Engineer: The target is an HTH marR-type domain-containing protein: MRATNGGFLISQVKQVQGRVFDAMLQEAGIEEFNGAQGRILYILWQEDNLPIVELSRRTGLAKTTLTGMLDRMEEKGILERRFDKKDRRQVRIILSDKARELNDKYNQVSDAMNERFYRGFTDSEIKQFEETLERILRNLTQE

The starting nanobody, numbered sequentially along its chain, is: DVQLQASGGGSVQAGGSLRLSCVASQNVLDFLFMGWYRQVPGSQRERVALIIGSSLSEAGSVEGRFTISRDNAKNSIYLQMNNLKPEDSAVYYCRAKGLDDYWGQGTQVTVSS

Computed backbone of the complex, before any changes:
């Protein structure tokens, strides 16, 4: 078997990207949440009122980790939990108006992060890279 | 070593305009963000404008009178200041954040009534 380093590199990229993105958010005046919490909001900005299990699937976070993050975000008034009327075993997550107002600025910071992240890449290289990451994700999750 | 050279300050009457310049000794795209700050004696520095990447540029709470811009070919950022008021009088500093935090030497803006 050939020696590989991809898993280690993914961990390093995630750590460094997280630190850089948090610095950009803070300087832009977004103090209500950090970059990790911002990824949850990004999904909810695309589709609000999602079950926690679906958020766990889309974020790749274990449900226990996600629940802790949602607790802190709800405490800050960024989102709220509601039981589903048709399935009381299911808890749904709904954005606050405060969080909805931050969408545009978050997207501007995210675009700036992507410019730095992919600096020097062609569109073809980006597409190939993201497709490869998706294949790995499917291998690890059987989706 | 990174150097930031601020210039373009001076004296103007109220209602006038000034354009501040900040030239960096390296490619301005290598910084995480750049901005303009101002300070009056006895106060802390106040951010007046920020630029992050290509997608975010904003001038703070100066009622839309200031505009930040960047010229990548000249390794520079600018602050266009219109309809100046006496309360805009301050030393204006440019800042660049990379691995370290870099500040220019400042340029004095004085607005007389």
């Amino acid at each position: 078997m050939r020696a590989t380093n991809g898993g280690f590199l993914i961990s390093q990229v995630k750590q460094v990207q997280g630190r850089v993105f948090d610095a950009m958010l803070q300087e832009a005046g977004i103090e209500e949440f950090n970059g990790a919490q911002g990824r949850i909001l990004y999904i909810l900005w695309q589709e609000d009122n999602l079950p926690i299990v679906e958020l766990s699937r889309r974020t790749g976070l274990a449900k226990t980790t996600l629940t802790g993050m949602l607790d802190r975000m709800e405490e800050k008034g960024i989102l709220e939990r509601r039981f589903d009327k048709k399935d009381r075993r299911q808890v749904r997550i709904i954005l606050s108006d405060k969080a909805r107002e931050l969408n545009d600025k978050y997207n501007q910071v995210s675009d700036a992060m992507n410019e730095r992240f992919y600096r020097g890449f062609t569109d073809s290289e980006i597409k190939q890279f993201e497709e490869t990451l998706e294949r790995i994700l499917r291998n690890l999750t059987q989706e | 070593d990174v150097q930031l050279q601020a210039s373009g300050g001076g004296s103007v009457q109220a209602g006038g305009s000034l354009r501040l310049s900040c030239v960096a000794s390296q490619n301005v795209l290598d910084f995480l963000f750049m901005g303009w700050y101002r300070q009056v004696p006895g106060s802390q520095r106040e951010r007046v404008a920020l630029i992050i990447g290509s997608s975010l540029s904003e001038a703070g709470s100066v009622e839309g009178r200031f505009t930040i811009s960047r010229d990548n070919a000249k390794n520079s950022i600018y602050l266009q200041m219109n309809n100046l008021k006496p309360e805009d009088s301050a030393v204006y500093y440019c800042r660049a954040k990379g691995l370290d935090d870099y500040w220019g030497q400042g340029t004095q803006v004085t607005v007389s009534s």

How does it sit?

Analyst: Every structure and outcome here comes from computation, with no experiment behind it. The nanobody lies across a mostly helical surface. Its Leu32 and Ile52 cover a hydrophobic patch formed by target Val20, Met24 and Ala112. Binder Tyr37, Arg47 and Arg95 converge on target Glu27, while binder Asp30 and Glu58 form salt bridges with target Arg119 and Lys105, respectively.

Engineer: What happens to the binder with alanine in place of Gly53?

Analyst: It is expected to hurt. This CDR2 glycine only grazes target Ala112 and Glu115, and the mutant has no reliable pose. The loop may need glycine's flexibility.

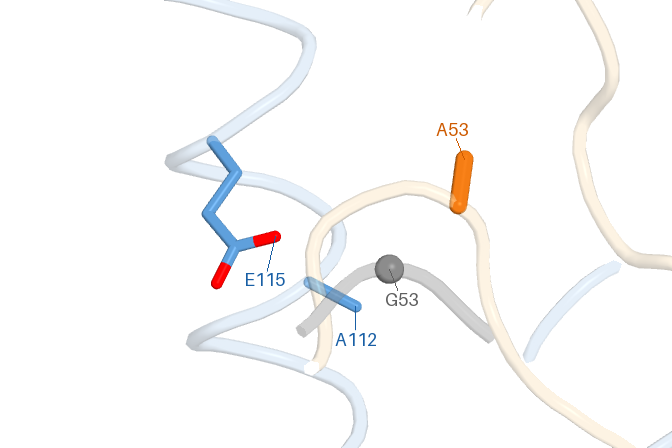
Alanine (orange) in place of Gly53 (gray), overlaid on the baseline pose, with target Ala112 and Glu115 (blue). In every panel, a dashed line is a polar contact in that particular model; the text counts only contacts that most of the models share.

Engineer: And tyrosine in place of Leu32, with proline in place of Leu56?

Analyst: The pair is computed to be unfavorable. Leu32 in CDR1 rests against target Val20 and Arg116, and Leu56 in CDR2 against target Gln108. The mutant cannot be placed confidently, and neither mutation can be singled out.

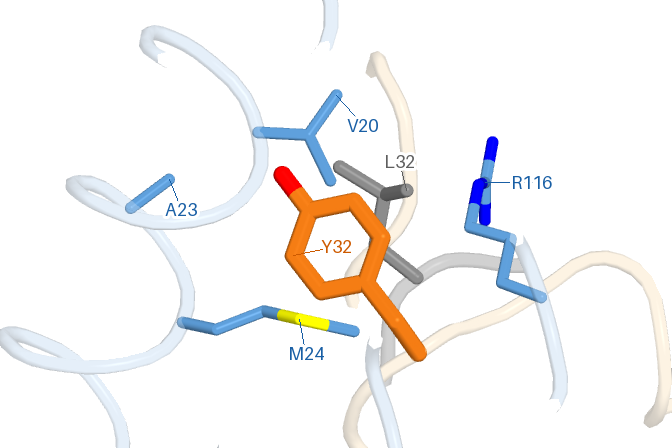
Tyrosine in place of Leu32, with target Val20, Met24 and Arg116.

Engineer: What about isoleucine in place of both Leu50 and Ser54, plus threonine in place of Ser55?

Analyst: That is predicted to weaken binding. Leu50 lies against target Glu27, and both serines hydrogen-bond to target Glu115. The new contacts are uncertain, but isoleucine lacks the hydroxyl that Ser54 uses.

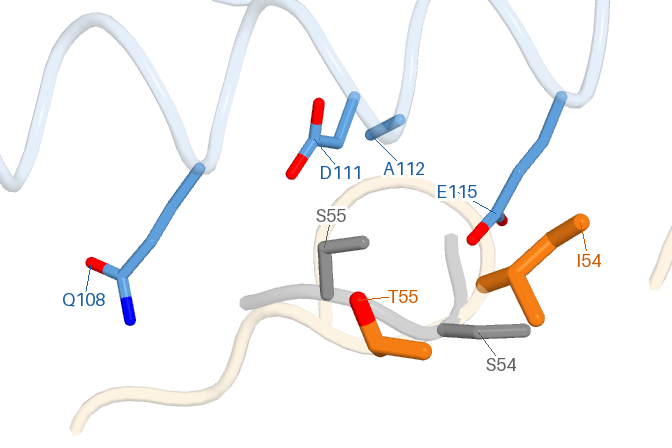
Isoleucine and threonine in place of Ser54 and Ser55, overlaid on the baseline pose, with target Gln108 and Glu115.

Engineer: Valine in place of Ile52?

Analyst: It is expected to hurt. Ile52 nestles against target Met24 and Ala112. No dependable pose emerges, though valine may be too short to fill that space.

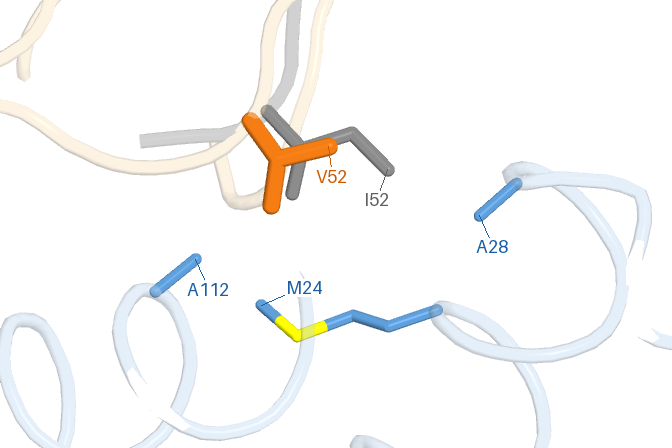
Valine in place of Ile52, with target Met24, Ala28 and Ala112.

Engineer: Alanine in place of Leu32, with phenylalanine in place of Lys97?

Analyst: Together they are computed to be unfavorable. Leu32 contacts target Val20 and Arg116, while Lys97 in CDR3 has no consistent partner. With the mutant's placement uncertain, the contacts offer no clear explanation.

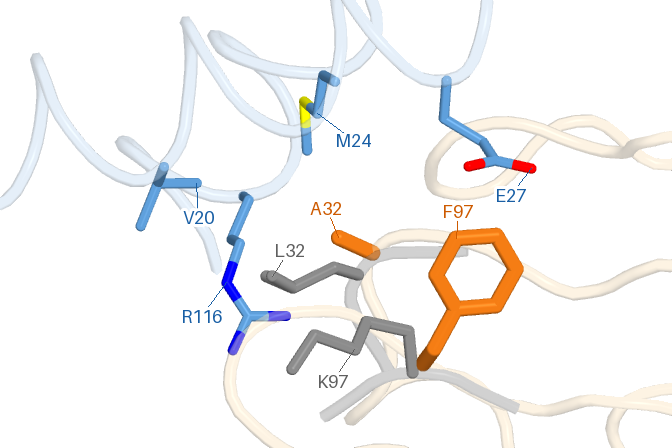
Alanine and phenylalanine in place of Leu32 and Lys97, overlaid on the baseline pose, with target Val20 and Arg116.

Engineer: Glutamine in place of Glu58?

Analyst: Binding is predicted to weaken. The pose is unresolved, but glutamine keeps the size and drops the charge, suggesting that the salt bridge to target Lys105 matters.

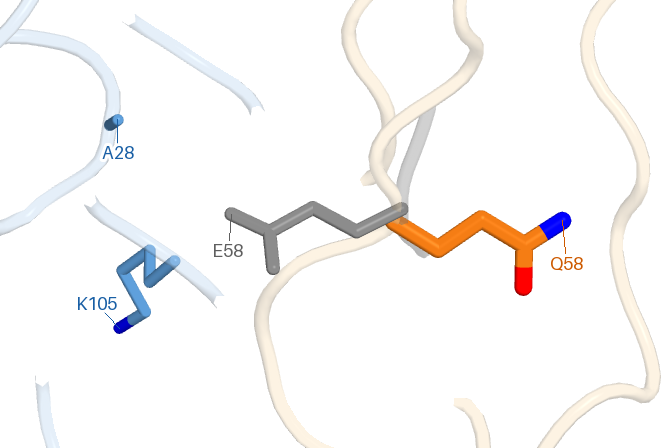
Glutamine in place of Glu58, with target Ala28 and Lys105.

Engineer: Alanine in place of Leu32, on its own?

Analyst: That is expected to help, and it becomes the baseline. Position 32 trades target Val20 for Met24 and keeps Arg116. Binder Phe33 gains packing against target Ala23 and Met24, although binder Ser55 loses its packing on target Gln108. The smaller side chain may let CDR1 settle closer. This also implicates phenylalanine at 97 in the earlier pair.

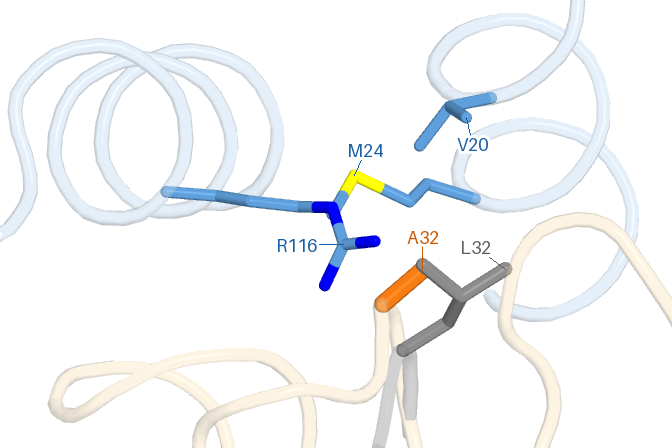
Alanine in place of Leu32, with target Val20, Met24 and Arg116.

Engineer: Leucine back in place of Ala32, with aspartate in place of Leu99?

Analyst: This is computed to be strongly unfavorable. Ala32 sits against target Met24 and Arg116, and Leu99 in CDR3 brushes target Val16, Arg19 and Val20. There is no trustworthy new pose; restored bulk and a charge near the valines could both contribute.

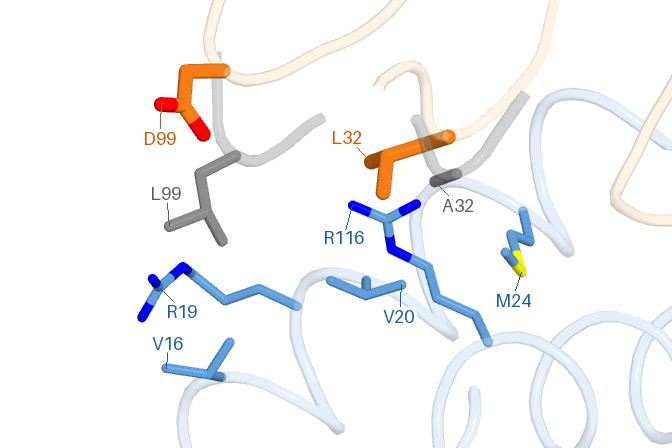
Leucine and aspartate in place of Ala32 and Leu99, with target Arg19, Val20 and Met24.

Engineer: Threonine in place of Ser55, phenylalanine in place of Lys97 and valine in place of Leu99?

Analyst: They are expected to hurt considerably. All three original residues touch the target only lightly and the mutant's pose is uncertain, so contacts do not explain the drop.

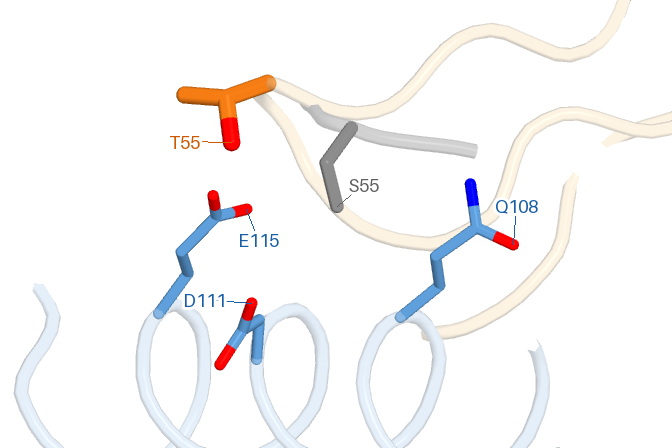
Threonine in place of Ser55, overlaid on the baseline pose, with target Gln108 and Asp111.

Engineer: Threonine in place of Ser54, with asparagine in place of both Lys97 and Gly98?

Analyst: This is predicted to strengthen binding greatly, and all three enter the baseline. Thr54 keeps the hydrogen bonds to target Glu115 and adds packing, plausibly through its methyl group. Asn98 hydrogen-bonds to target Arg116, which glycine scarcely reaches, while Asn97, like lysine, just grazes target Ala23. Binder Leu29 and Ser55 also gain hydrogen bonds to target Arg116 and Gln108, respectively. No single mutation can take the credit.

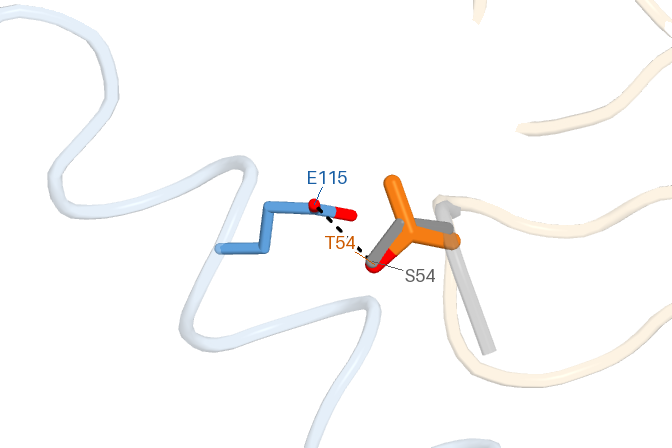
Threonine in place of Ser54, with target Glu115.

Engineer: Leucine in place of both Phe33 and Ser55, with aspartate in place of Glu58?

Analyst: The set is computed to be highly unfavorable, with no reliable pose. Phe33 covers target Ala23, Met24 and Glu27, and Ser55 hydrogen-bonds to the target backbone at Gln108 and Ala112. Leucine offers neither ring nor hydroxyl, and aspartate may fall short of target Lys105.

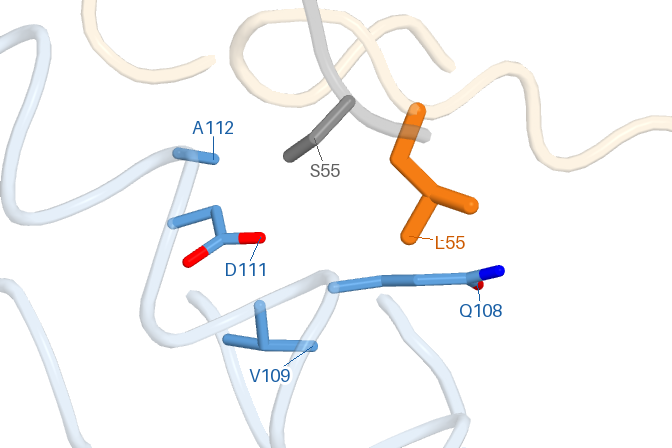
Leucine in place of Ser55, with target Gln108, Asp111 and Ala112.

Engineer: Phenylalanine in place of Glu58 and histidine in place of Arg95?

Analyst: Binding is predicted to weaken sharply. The new arrangement is unclear, but losing the charges that pair with target Lys105 and Glu27 is a likely cause.

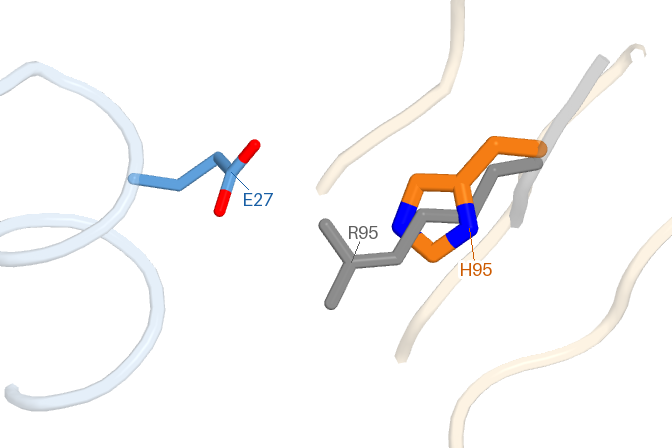
Histidine in place of Arg95, overlaid on the baseline pose, with target Glu27.

Engineer: Alanine in place of Ser55 and valine in place of Leu99?

Analyst: These are expected to hurt badly. Ala55 loses serine's hydrogen bonds to target Gln108 and Ala112. Leu99 packs against target Arg19 and Val20 in this baseline, whereas the shorter valine only skims them. Either loss could matter.

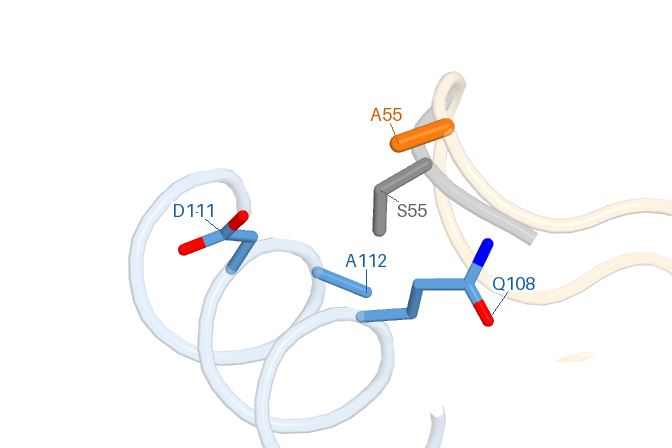
Alanine in place of Ser55, with target Gln108, Asp111 and Ala112.

Engineer: Alanine in place of Ile52, isoleucine in place of Leu56 and proline in place of Arg95?

Analyst: That mutant is computed to be very unfavorable and cannot be placed reliably. It probably sacrifices packing on target Met24 and Ala112, and proline cannot form the salt bridge to target Glu27. The fate of position 56's contact with target Gln108 is unknown.

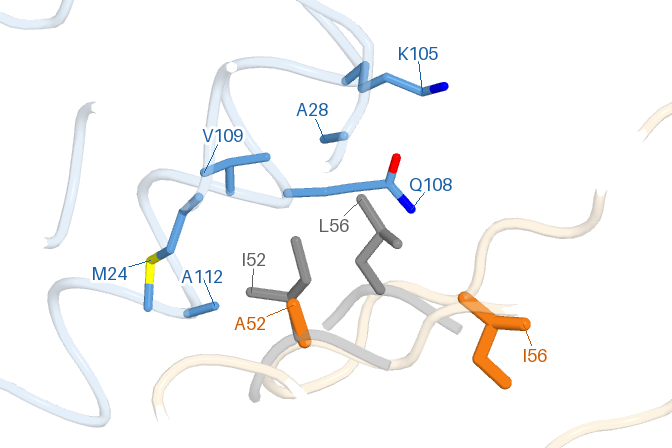
Alanine and isoleucine in place of Ile52 and Leu56, overlaid on the baseline pose, with target Met24, Gln108 and Ala112.

Engineer: Methionine in place of Ile52 and threonine in place of Ser55?

Analyst: The pair is expected to help, and both join the baseline. Met52 keeps target Met24 and exchanges Ala112 for Ala28 and Val109, perhaps because its long, flexible chain reaches further. Thr55 retains serine's hydrogen bonds and adds packing against target Asp111. Threonine here also appears in two unfavorable mutants, so its own contribution is unsettled.

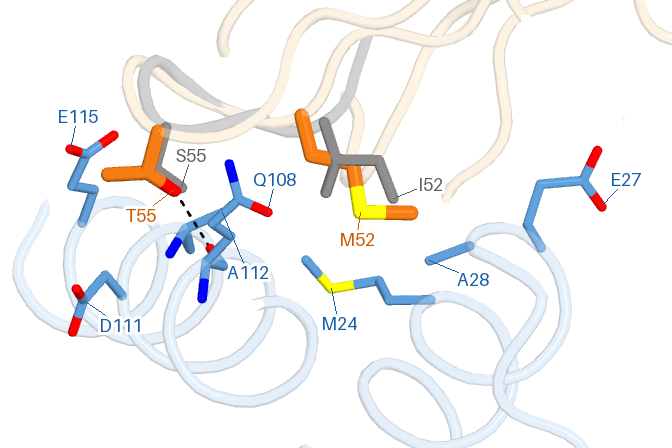
Methionine and threonine in place of Ile52 and Ser55, with target Met24, Ala28, Gln108 and Asp111.

Engineer: Tyrosine in place of Ala32, isoleucine in place of Met52 and aspartate in place of Leu99?

Analyst: This is predicted to weaken binding. Position 32 shifts from target Met24 to Val20 and Arg116, and Ile52 gives up target Ala28 and Val109 for Ala112. Asp99 replaces leucine's packing with a salt bridge to target Arg19. That apparently fails to compensate, as binder Phe33 also loses target Met24 and binder Asn98 its hydrogen bond to target Arg116.

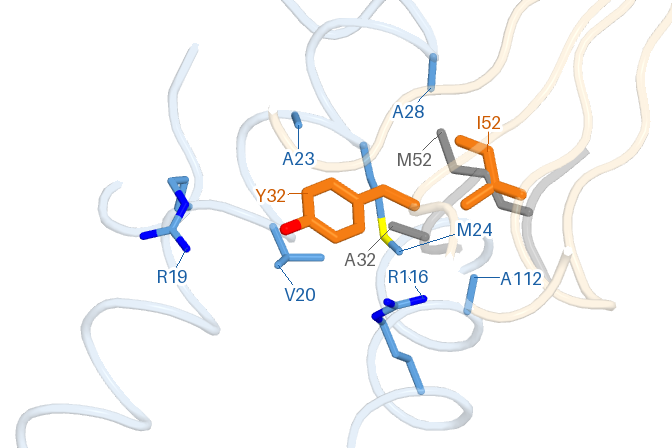
Tyrosine and isoleucine in place of Ala32 and Met52, with target Val20, Met24, Ala112 and Arg116.

Engineer: Phenylalanine in place of Ala32, tyrosine in place of Glu58 and histidine in place of Arg95?

Analyst: The combination is computed to be strongly unfavorable. Phe32 leaves target Met24 for Val20 and Arg116. Tyr58 and His95 lose the salt bridges to target Lys105 and Glu27, and binder Asp30 loses its own to target Arg119, possibly because the ring at 32 displaces CDR1.

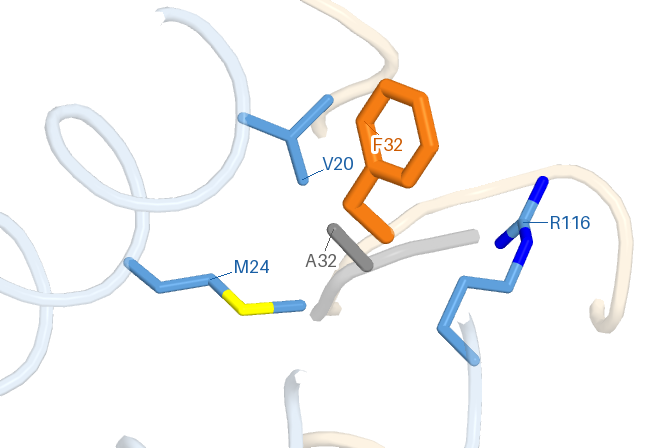
Phenylalanine in place of Ala32, with target Val20, Met24 and Arg116.

Engineer: Which design comes out best?

Analyst: The one carrying Ala32, Met52, Thr54, Thr55, Asn97 and Asn98, confidently modelled and predicted to bind far better than the start: DVQLQASGGGSVQAGGSLRLSCVASQNVLDFAFMGWYRQVPGSQRERVALIMGTTLSEAGSVEGRFTISRDNAKNSIYLQMNNLKPEDSAVYYCRANNLDDYWGQGTQVTVSS

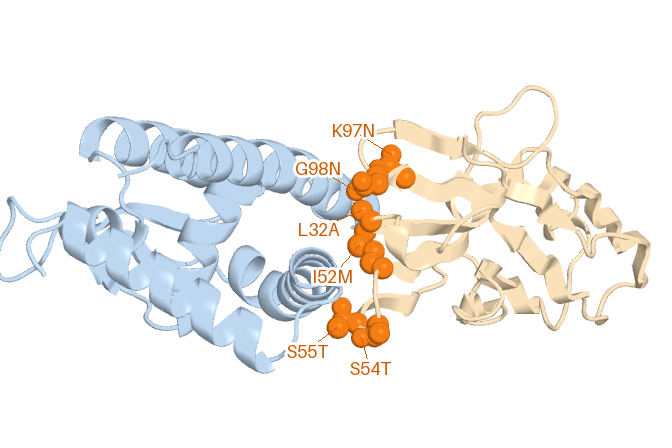
The final complex, target pale blue and binder pale orange, with changed side chains as orange spheres.

Engineer: What does this target want from a binder?

Analyst: The predictions favor hydrophobic packing ringed by matched charges. Binder Phe33 and Met52 cover target Met24, with a small alanine at 32 beside them, and binder Leu99 covers target Arg19 and Val20. Binder Arg47 and Arg95 pair with target Glu27, while binder Glu58 and Asp30 meet target Lys105 and Arg119. Small hydroxyl side chains at binder 54 and 55 suit target Glu115 and the backbone near Gln108, and asparagine at 98 offers target Arg116 a hydrogen bond.

They disfavor alanine at binder 53, a shorter side chain at 52, bulk at 32 and losing the charge at 58. On evidence from combined mutations, they also argue against phenylalanine at 97, removing either hydroxyl, and replacing Arg95 or Leu99.